# Designing a minibinder for ribonuclease HI

A tryptophan on one of the target's helices marks this site, alongside polar side chains and a glycine-containing loop. The target is ribonuclease HI from Alteromonadales, and the binder is a 93-residue helical protein.

Target sequence: MTKALDDSLRVYFYSSWSGQTKKGGWSFLMTRKGPEGELQRSGLSGAVSATTQQQMELIAVLEAFKRINERNLADRPITVYTSSNYINQGINEWMEGWKVKGWKGGNKKPVQNAELWKKLDKFNEHFKPSWELITNEGDHPAFSEVKAAAVKANRK

Starting binder: QEEERKREAMEELDELAAKFFSYLAKHQEDYGSDGDIDKALETLFEYMKDLFEKYGLDFDEFKRRFLERVKDQDLDAPEFYSIFQNVLQELLQ

Structure prediction before any mutation:
């Protein structure tokens, strides 16, 4: 079933990273129902250096929240859609434990990408978005667009 | 062709690993010892070997790199998963 347009802000993000160049492209796309029922869209993409694919995924979603914060877009419920198991599990399964343990892993060293996760945690606590794992891309036409934008940004 | 095959392999192997390490974290208290965790990892490796063969990838090299990175460390499930992703990405470059 295609997600029906509602009053929520729908947020999509994606990253395309190369281990050979240590460069990645990121992109986000936000959609919402306009006053006449039309689909309104806003997005951005860019390129940055990153050490891992996981770091790029965090950068991509953080850029989306930065835009939400800068443009005061949290006047409605926010739903974030992702195909990233790393982000989804971090949000839903790992982060509570990390916070309890002072952001330390089993070996007592900082959790990988701890500083980026801390930033995401602050956005997550402030905006309290819903998080949904994309299981059928056909239900999310905006996801195909955001993937293409991230790949294109990486080719610059 | 090769890039599409690598993307498909990454997606399928990442999904397997995400599910496995999520399960391991939720049931770690049930295992009772580090030996039980090592046995669970060998089970994961058996499933991964089949997927590596499906995609024509070098499982022995993956296993060698993964084990080298995790040896002599007291790691939790998200640390194992992160290392898994890093090693897989290196091999698919």
């Amino acid at each position: 079933m295609t997600k029906a347009l509602d009053d929520s802000l729908r947020v999509y993000f994606y990253s395309s990273w190369s281990g050979q160049t240590k460069k990645g492209g990121w992109s986000f796309l936000m959609t919402r129902k306009g006053p006449e029922g039309e689909l309104q869209r806003s997005g951005l993409s860019g390129a940055v250096s990153a050490t891992t694919q996981q770091q790029m995924e965090l950068i991509a979603v953080l850029e989306a929240f930065k835009r939400i914060n800068e443009r005061n877009l949290a006047d409605r419920p926010i739903t974030v859609y992702t195909s990233s198991n790393y982000i989804n599990q971090g949000i839903n399964e790992w982060m509570e434990g990390w916070k309890v343990k002072g952001w330390k892993g089993g070996n007592k060293k900082p959790v990988q990408n701890a500083e980026l996760w801390k930033k995401l945690d602050k956005f997550n606590e402030h905006f309290k978005p819903s998080w949904e794992l994309i299981t059928n891309e056909g239900d999310h036409p905006a996801f195909s667009e955001v993937k293409a934008a991230a790949v294109k940004a990486n080719r610059k | 062709q090769e890039e599409e095959r690598k993307r498909e392999a990454m997606e399928e192997l990442d999904e397997l690993a995400a599910k496995f390490f999520s399960y391991l974290a939720k049931h770690q208290e049930d295992y009772g010892s580090d030996g039980d965790i090592d046995k669970a990892l060998e089970t994961l490796f058996e499933y991964m070997k089949d997927l590596f063969e499906k995609y024509g990838l070098d499982f022995d090299e993956f296993k060698r790199r993964f084990l080298e990175r995790v040896k002599d460390q007291d790691l939790d499930a998200p640390e194992f998963y992160s290392i898994f992703q890093n090693v897989l990405q290196e091999l698919l470059q």

All structures and effects on binding here come from computation, and none has been tested experimentally. Each round mutates the best binder so far, called the parent. Mutated positions always belong to the binder.

## Round 1

Q: What do E to G at position 15 and A to E at position 18, both in helix 1, do?

A: The design ranks far lower, so the parent stays. A18 sits against target N85, its backbone hydrogen-bonding to target Q89, while E15 only grazes N85. The mutant cannot be placed reliably, leaving the cause uncertain.

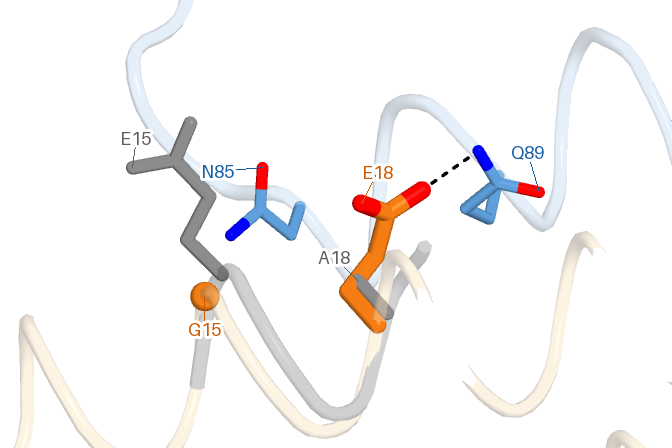
Mutations at 15 and 18 near target N85 and Q89, with old side chains gray, new ones orange and target residues blue. In every panel, a dashed line is a polar contact in that particular model; a bond that most other predictions lack is treated as absent in the text.

## Round 2

Q: What about D to N at loop position 74?

A: This ranks higher and becomes the parent. N74 keeps the backbone pairing with target N107 and adds a hydrogen bond to the backbone of target G106. Unlike aspartate, an amide side chain can donate such a bond, which may explain the gain.

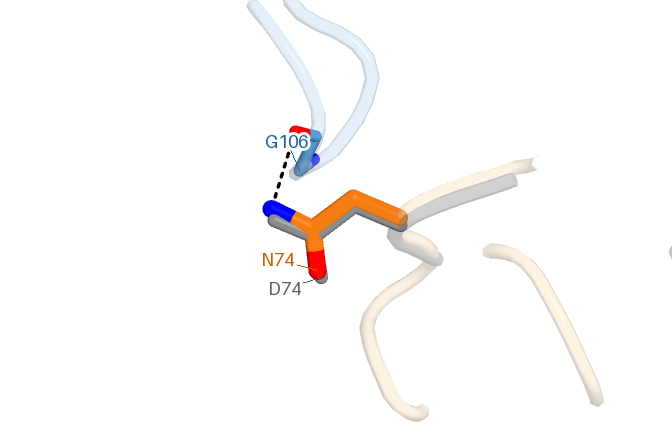
D to N at position 74, with target G106.

## Round 3

Q: How do A to V at position 18, Y to L at 47, N to D at 74 and F to L at 80 fare?

A: They are predicted to diminish binding and are dropped. V18 loses the backbone bond to target Q89, and D74 gives up the bond to target G106. Positions 47 and 80, in helices 2 and 4, make no lasting target contact.

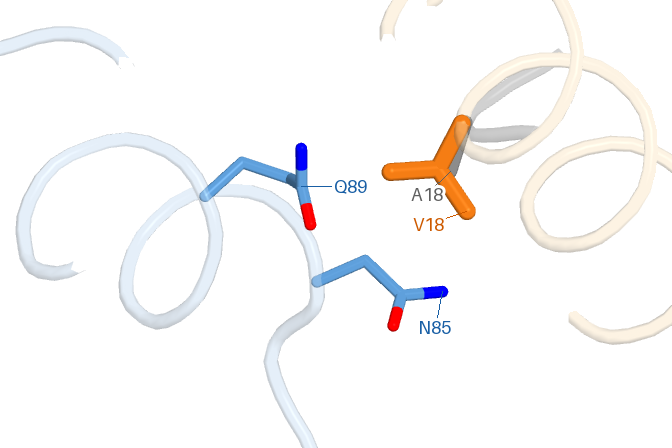
A to V at position 18, with target N85 and Q89.

## Round 4

Q: What follows from Q to K at loop position 73 and Q to R at 89 in helix 4?

A: The modelled interaction gets weaker, and the parent stands. K73 loses glutamine's hydrogen bond to target N107, and binder L75 and D76 also lose contacts with that loop. R89 still rests against target Q53.

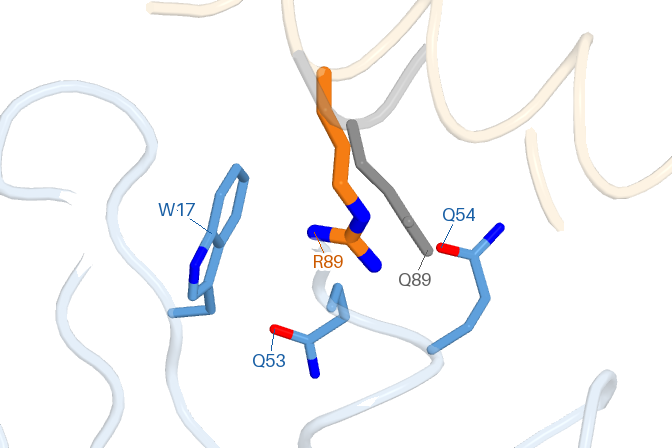
Q to R at position 89, with target W17, Q53 and Q54.

## Round 5

Q: What happens with E to K at position 11 in helix 1 and S to Y at 82 in helix 4?

A: The pair is predicted to boost binding and is carried forward. Tyrosine trades serine's side-chain hydrogen bonds for packing against target Q54, Y86 and Q112. K11 has no stable contact, so the ring is a plausible but unproven cause.

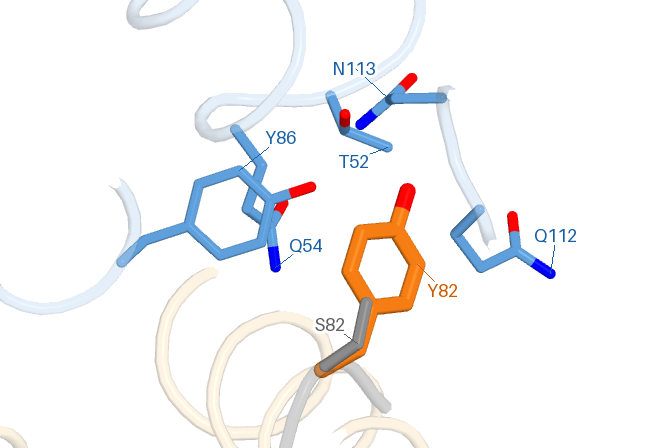
S to Y at position 82, with target Q54, Y86 and Q112.

## Round 6

Q: How about L to A at loop position 75 and Y to V at 82?

A: The result ranks worse and is discarded. V82 still meets target Y86 and Q112 but loses Q54, while A75 forfeits a faint contact with target N107. Binder A25 and A77 also leave target W94.

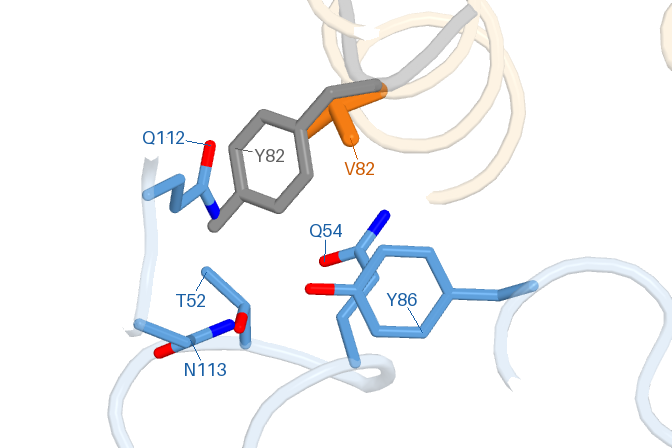
Y to V at position 82, with target Q54, Y86 and Q112.

## Round 7

Q: What do K to H at position 26 in helix 1 and Y to S at 82 change?

A: Predicted binding is far worse, so neither is kept. Position 26 only brushes target E93 either way. S82 hydrogen-bonds to target Q112 but provides none of tyrosine's packing, suggesting that nonpolar contact matters here.

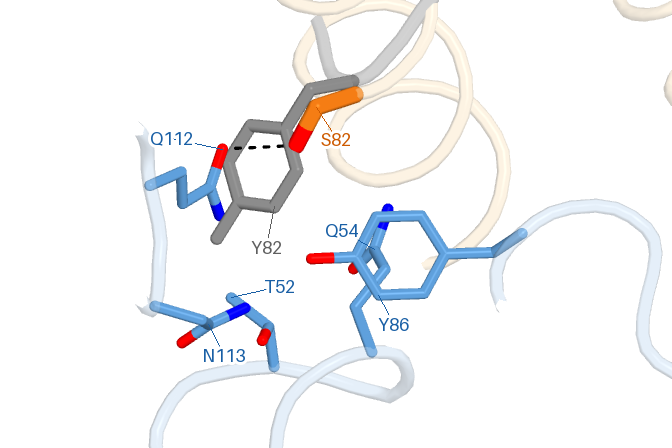
Y to S at position 82, with target Q54, Y86 and Q112.

## Round 8

Q: What comes of E to N at position 15, A to H at 25, Y to F at 81 and Y to V at 82?

A: The modelled interaction gets stronger, giving a new parent. In helix 1, N15 hydrogen-bonds to target N85, and H25 adds packing and a hydrogen bond at target E93 while still touching W94. In helix 4, F81 nestles against target N85, Y86 and W94, which tyrosine touched lightly at most, perhaps compensating for V82 meeting only Y86. Binder K11 now bonds to target S83's backbone, and binder K26 forms a salt bridge with E93. Credit cannot go to any single mutation.

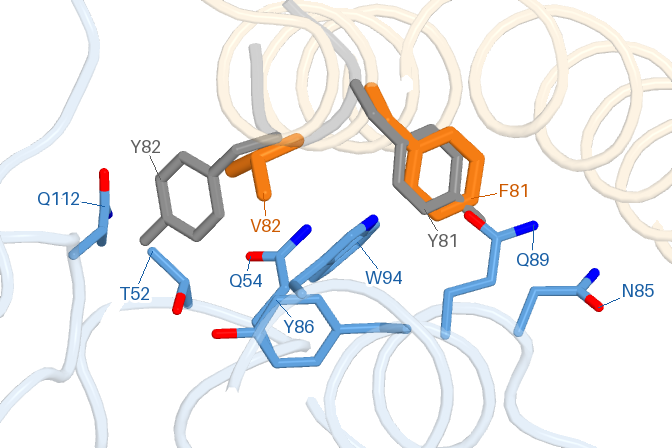
Y to F at position 81 and Y to V at 82, with target N85, Y86 and W94.

## Round 9

Q: Does R to D at position 7 in helix 1 matter?

A: The ranking is essentially unchanged, and the parent remains. Neither residue holds a target contact. Binder K26's salt bridge disappears at no evident cost.

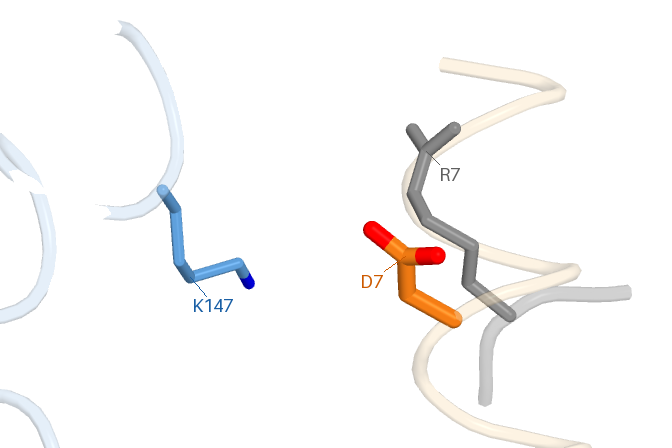
R to D at position 7, with target K147.

## Round 10

Q: What about E to L at position 79 in helix 4 and Q to L at 93, the binder's end?

A: The design ranks far worse and is set aside. L79 leaves target G105 and G106 for Q54, L93 loses the hydrogen bond to target G19, and the binder shifts. Leucine's side chain cannot hydrogen-bond to exposed backbone, a possible reason.

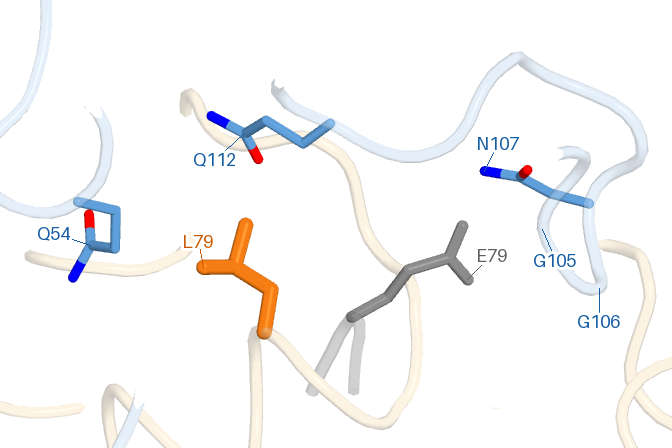
E to L at position 79, with target Q54, G105 and G106.

## Round 11

Q: How do N to H at position 15, A to G at 18, E to R at 79 and Q to N at 93 perform?

A: This mutant is predicted to bind worse, so the parent stays. H15 loses the bond to target N85, and G18 lacks the methyl that packed there. R79 turns from target G105 and G106 to P110 and Q112, while the shorter N93 scarcely reaches target G19.

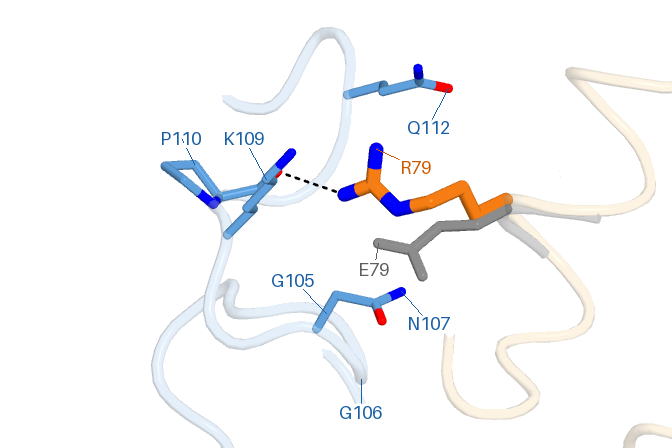
E to R at position 79, with target G105, G106, P110 and Q112.

## Round 12

Q: What follows from N to S at position 15, D to Q at 76, E to P at 79 and N to L at 86?

A: The modelled interaction gets much weaker, and all are dropped. S15 loses the bond to target N85. Q76, in the loop, loosens from target G106, and P79 makes no steady contact. In helix 4, L86 swaps a hydrogen bond to target Q54 for packing on T52.

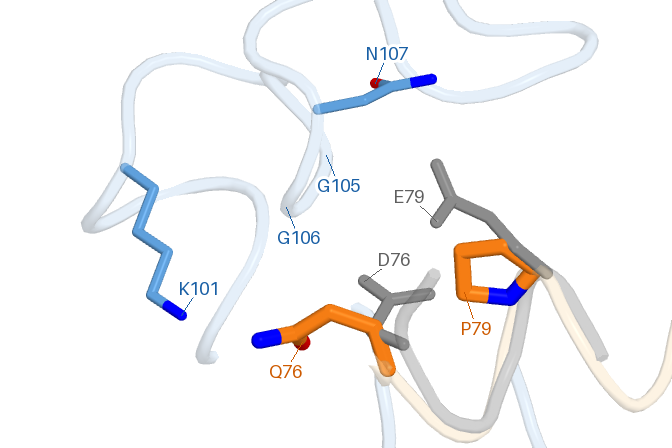
E to P at position 79 and D to Q at 76, with target G105 and G106.

## Round 13

Q: What does Q to R at position 89 do alone?

A: It ranks about level and is not adopted. Arginine keeps glutamine's packing on target W17 and adds Q53. This hints that position 73 caused round 4's decline, although that parent differed.

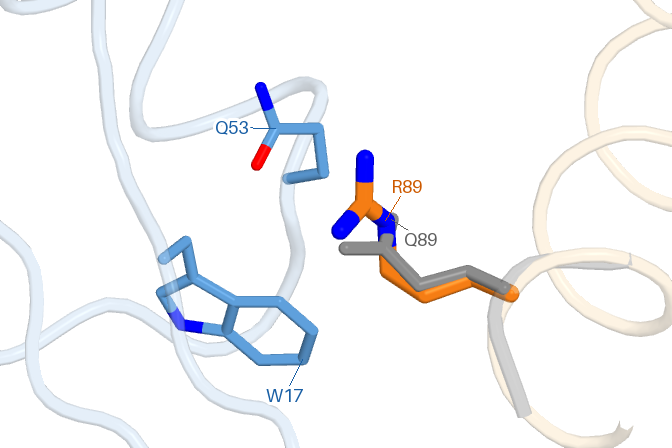
Q to R at position 89, with target W17 and Q53.

## Round 14

Q: How about A to L at position 18 and K to E at 26?

A: The pair ranks lower, leaving the parent in place. L18 packs against target N85 and Q89 but loses its backbone bond. E26 cannot form the salt bridge and may repel target E93, to which binder S22 and H25 also lose their hydrogen bonds.

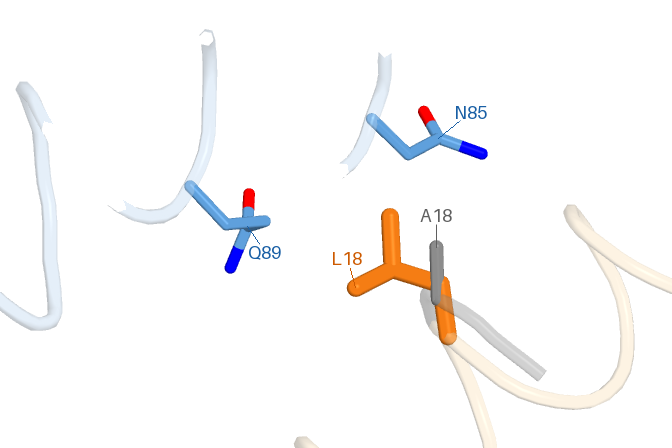
A to L at position 18, with target N85 and Q89.

## Round 15

Q: What happens with E to Y at position 79?

A: Predicted binding holds about steady, and the parent is retained. Y79 abandons target G105 and G106 to lie against Q112. Glutamate's contacts thus seem replaceable, so their loss alone may not explain rounds 10 to 12.

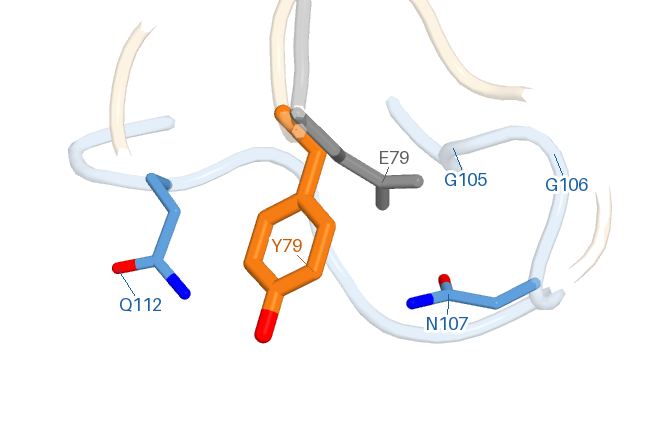
E to Y at position 79, with target G105, G106 and Q112.

## Round 16

Q: What do A to Y at position 18 and Q to H at 85 in helix 4 do?

A: They are predicted to diminish binding sharply and are discarded. Y18, like valine and leucine, loses the backbone bond to target Q89, perhaps because bulk holds the helix away. H85 loses glutamine's hydrogen bond to target Q54.

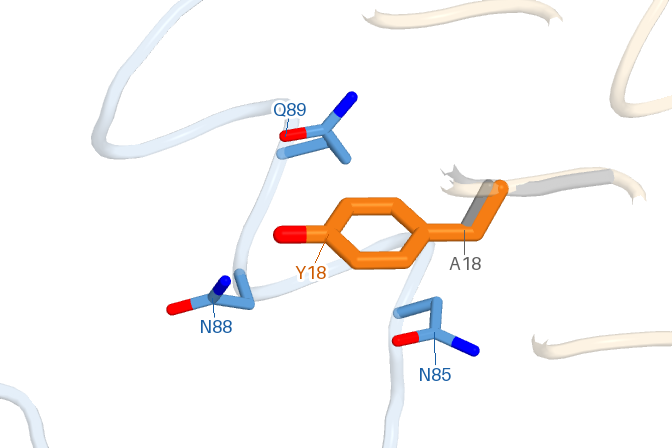
A to Y at position 18, with target N85 and Q89.

## Round 17

Q: What comes of F to Q at position 20 in helix 1 and Q to R at 89?

A: The ranking hardly moves, so the parent stays. Position 20 has no sustained target contact either way, and R89 again touches target W17 and Q53.

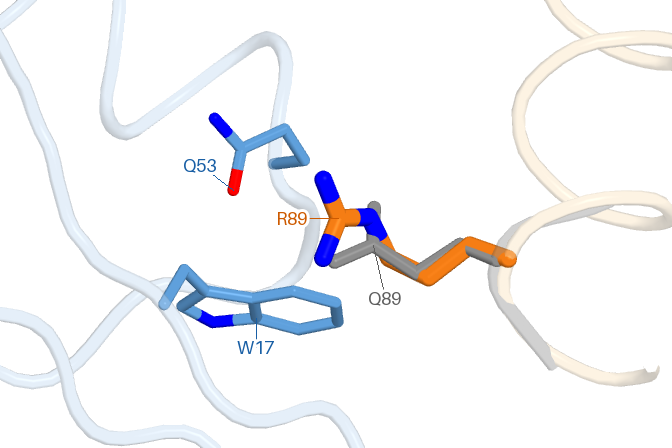
Q to R at position 89, with target W17 and Q53.

## What the predictions favor

The best design comes from round 8 and ranks far above the start, with a confidently modelled interface.

Final binder: QEEERKREAMKELDNLAAKFFSYLHKHQEDYGSDGDIDKALETLFEYMKDLFEKYGLDFDEFKRRFLERVKDQNLDAPEFFVIFQNVLQELLQ

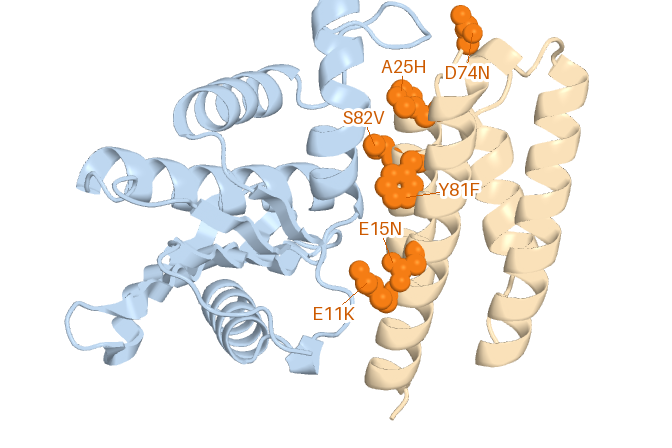
The final complex, target pale blue and binder pale orange, with side chains that differ from the start as orange spheres.

The predictions favor nonpolar packing on target Y86 and W94, supplied by binder P78, F81, V82 and H25. Valine at 82 appears in a higher-ranking design only alongside F81, H25 and N15.

Polar side chains suit the surrounding surface. Binder D14 and N15 bond to target N85, S22 and H25 to target E93, and Q85 and N86 to target Q54. Binder K11, N74 and Q93 reach the target backbone at S83, G106 and G19; of these, only N74's benefit is shown in isolation. Position 79 accepts glutamate or tyrosine, and 89 glutamine or arginine.

Alanine looks best at 18, where every replacement accompanies a decline, though always with other mutations. With the same caveat, the predictions advise against serine at 82, an acid at 26, and leucine in place of the hydrogen-bonding amides at 86 and 93.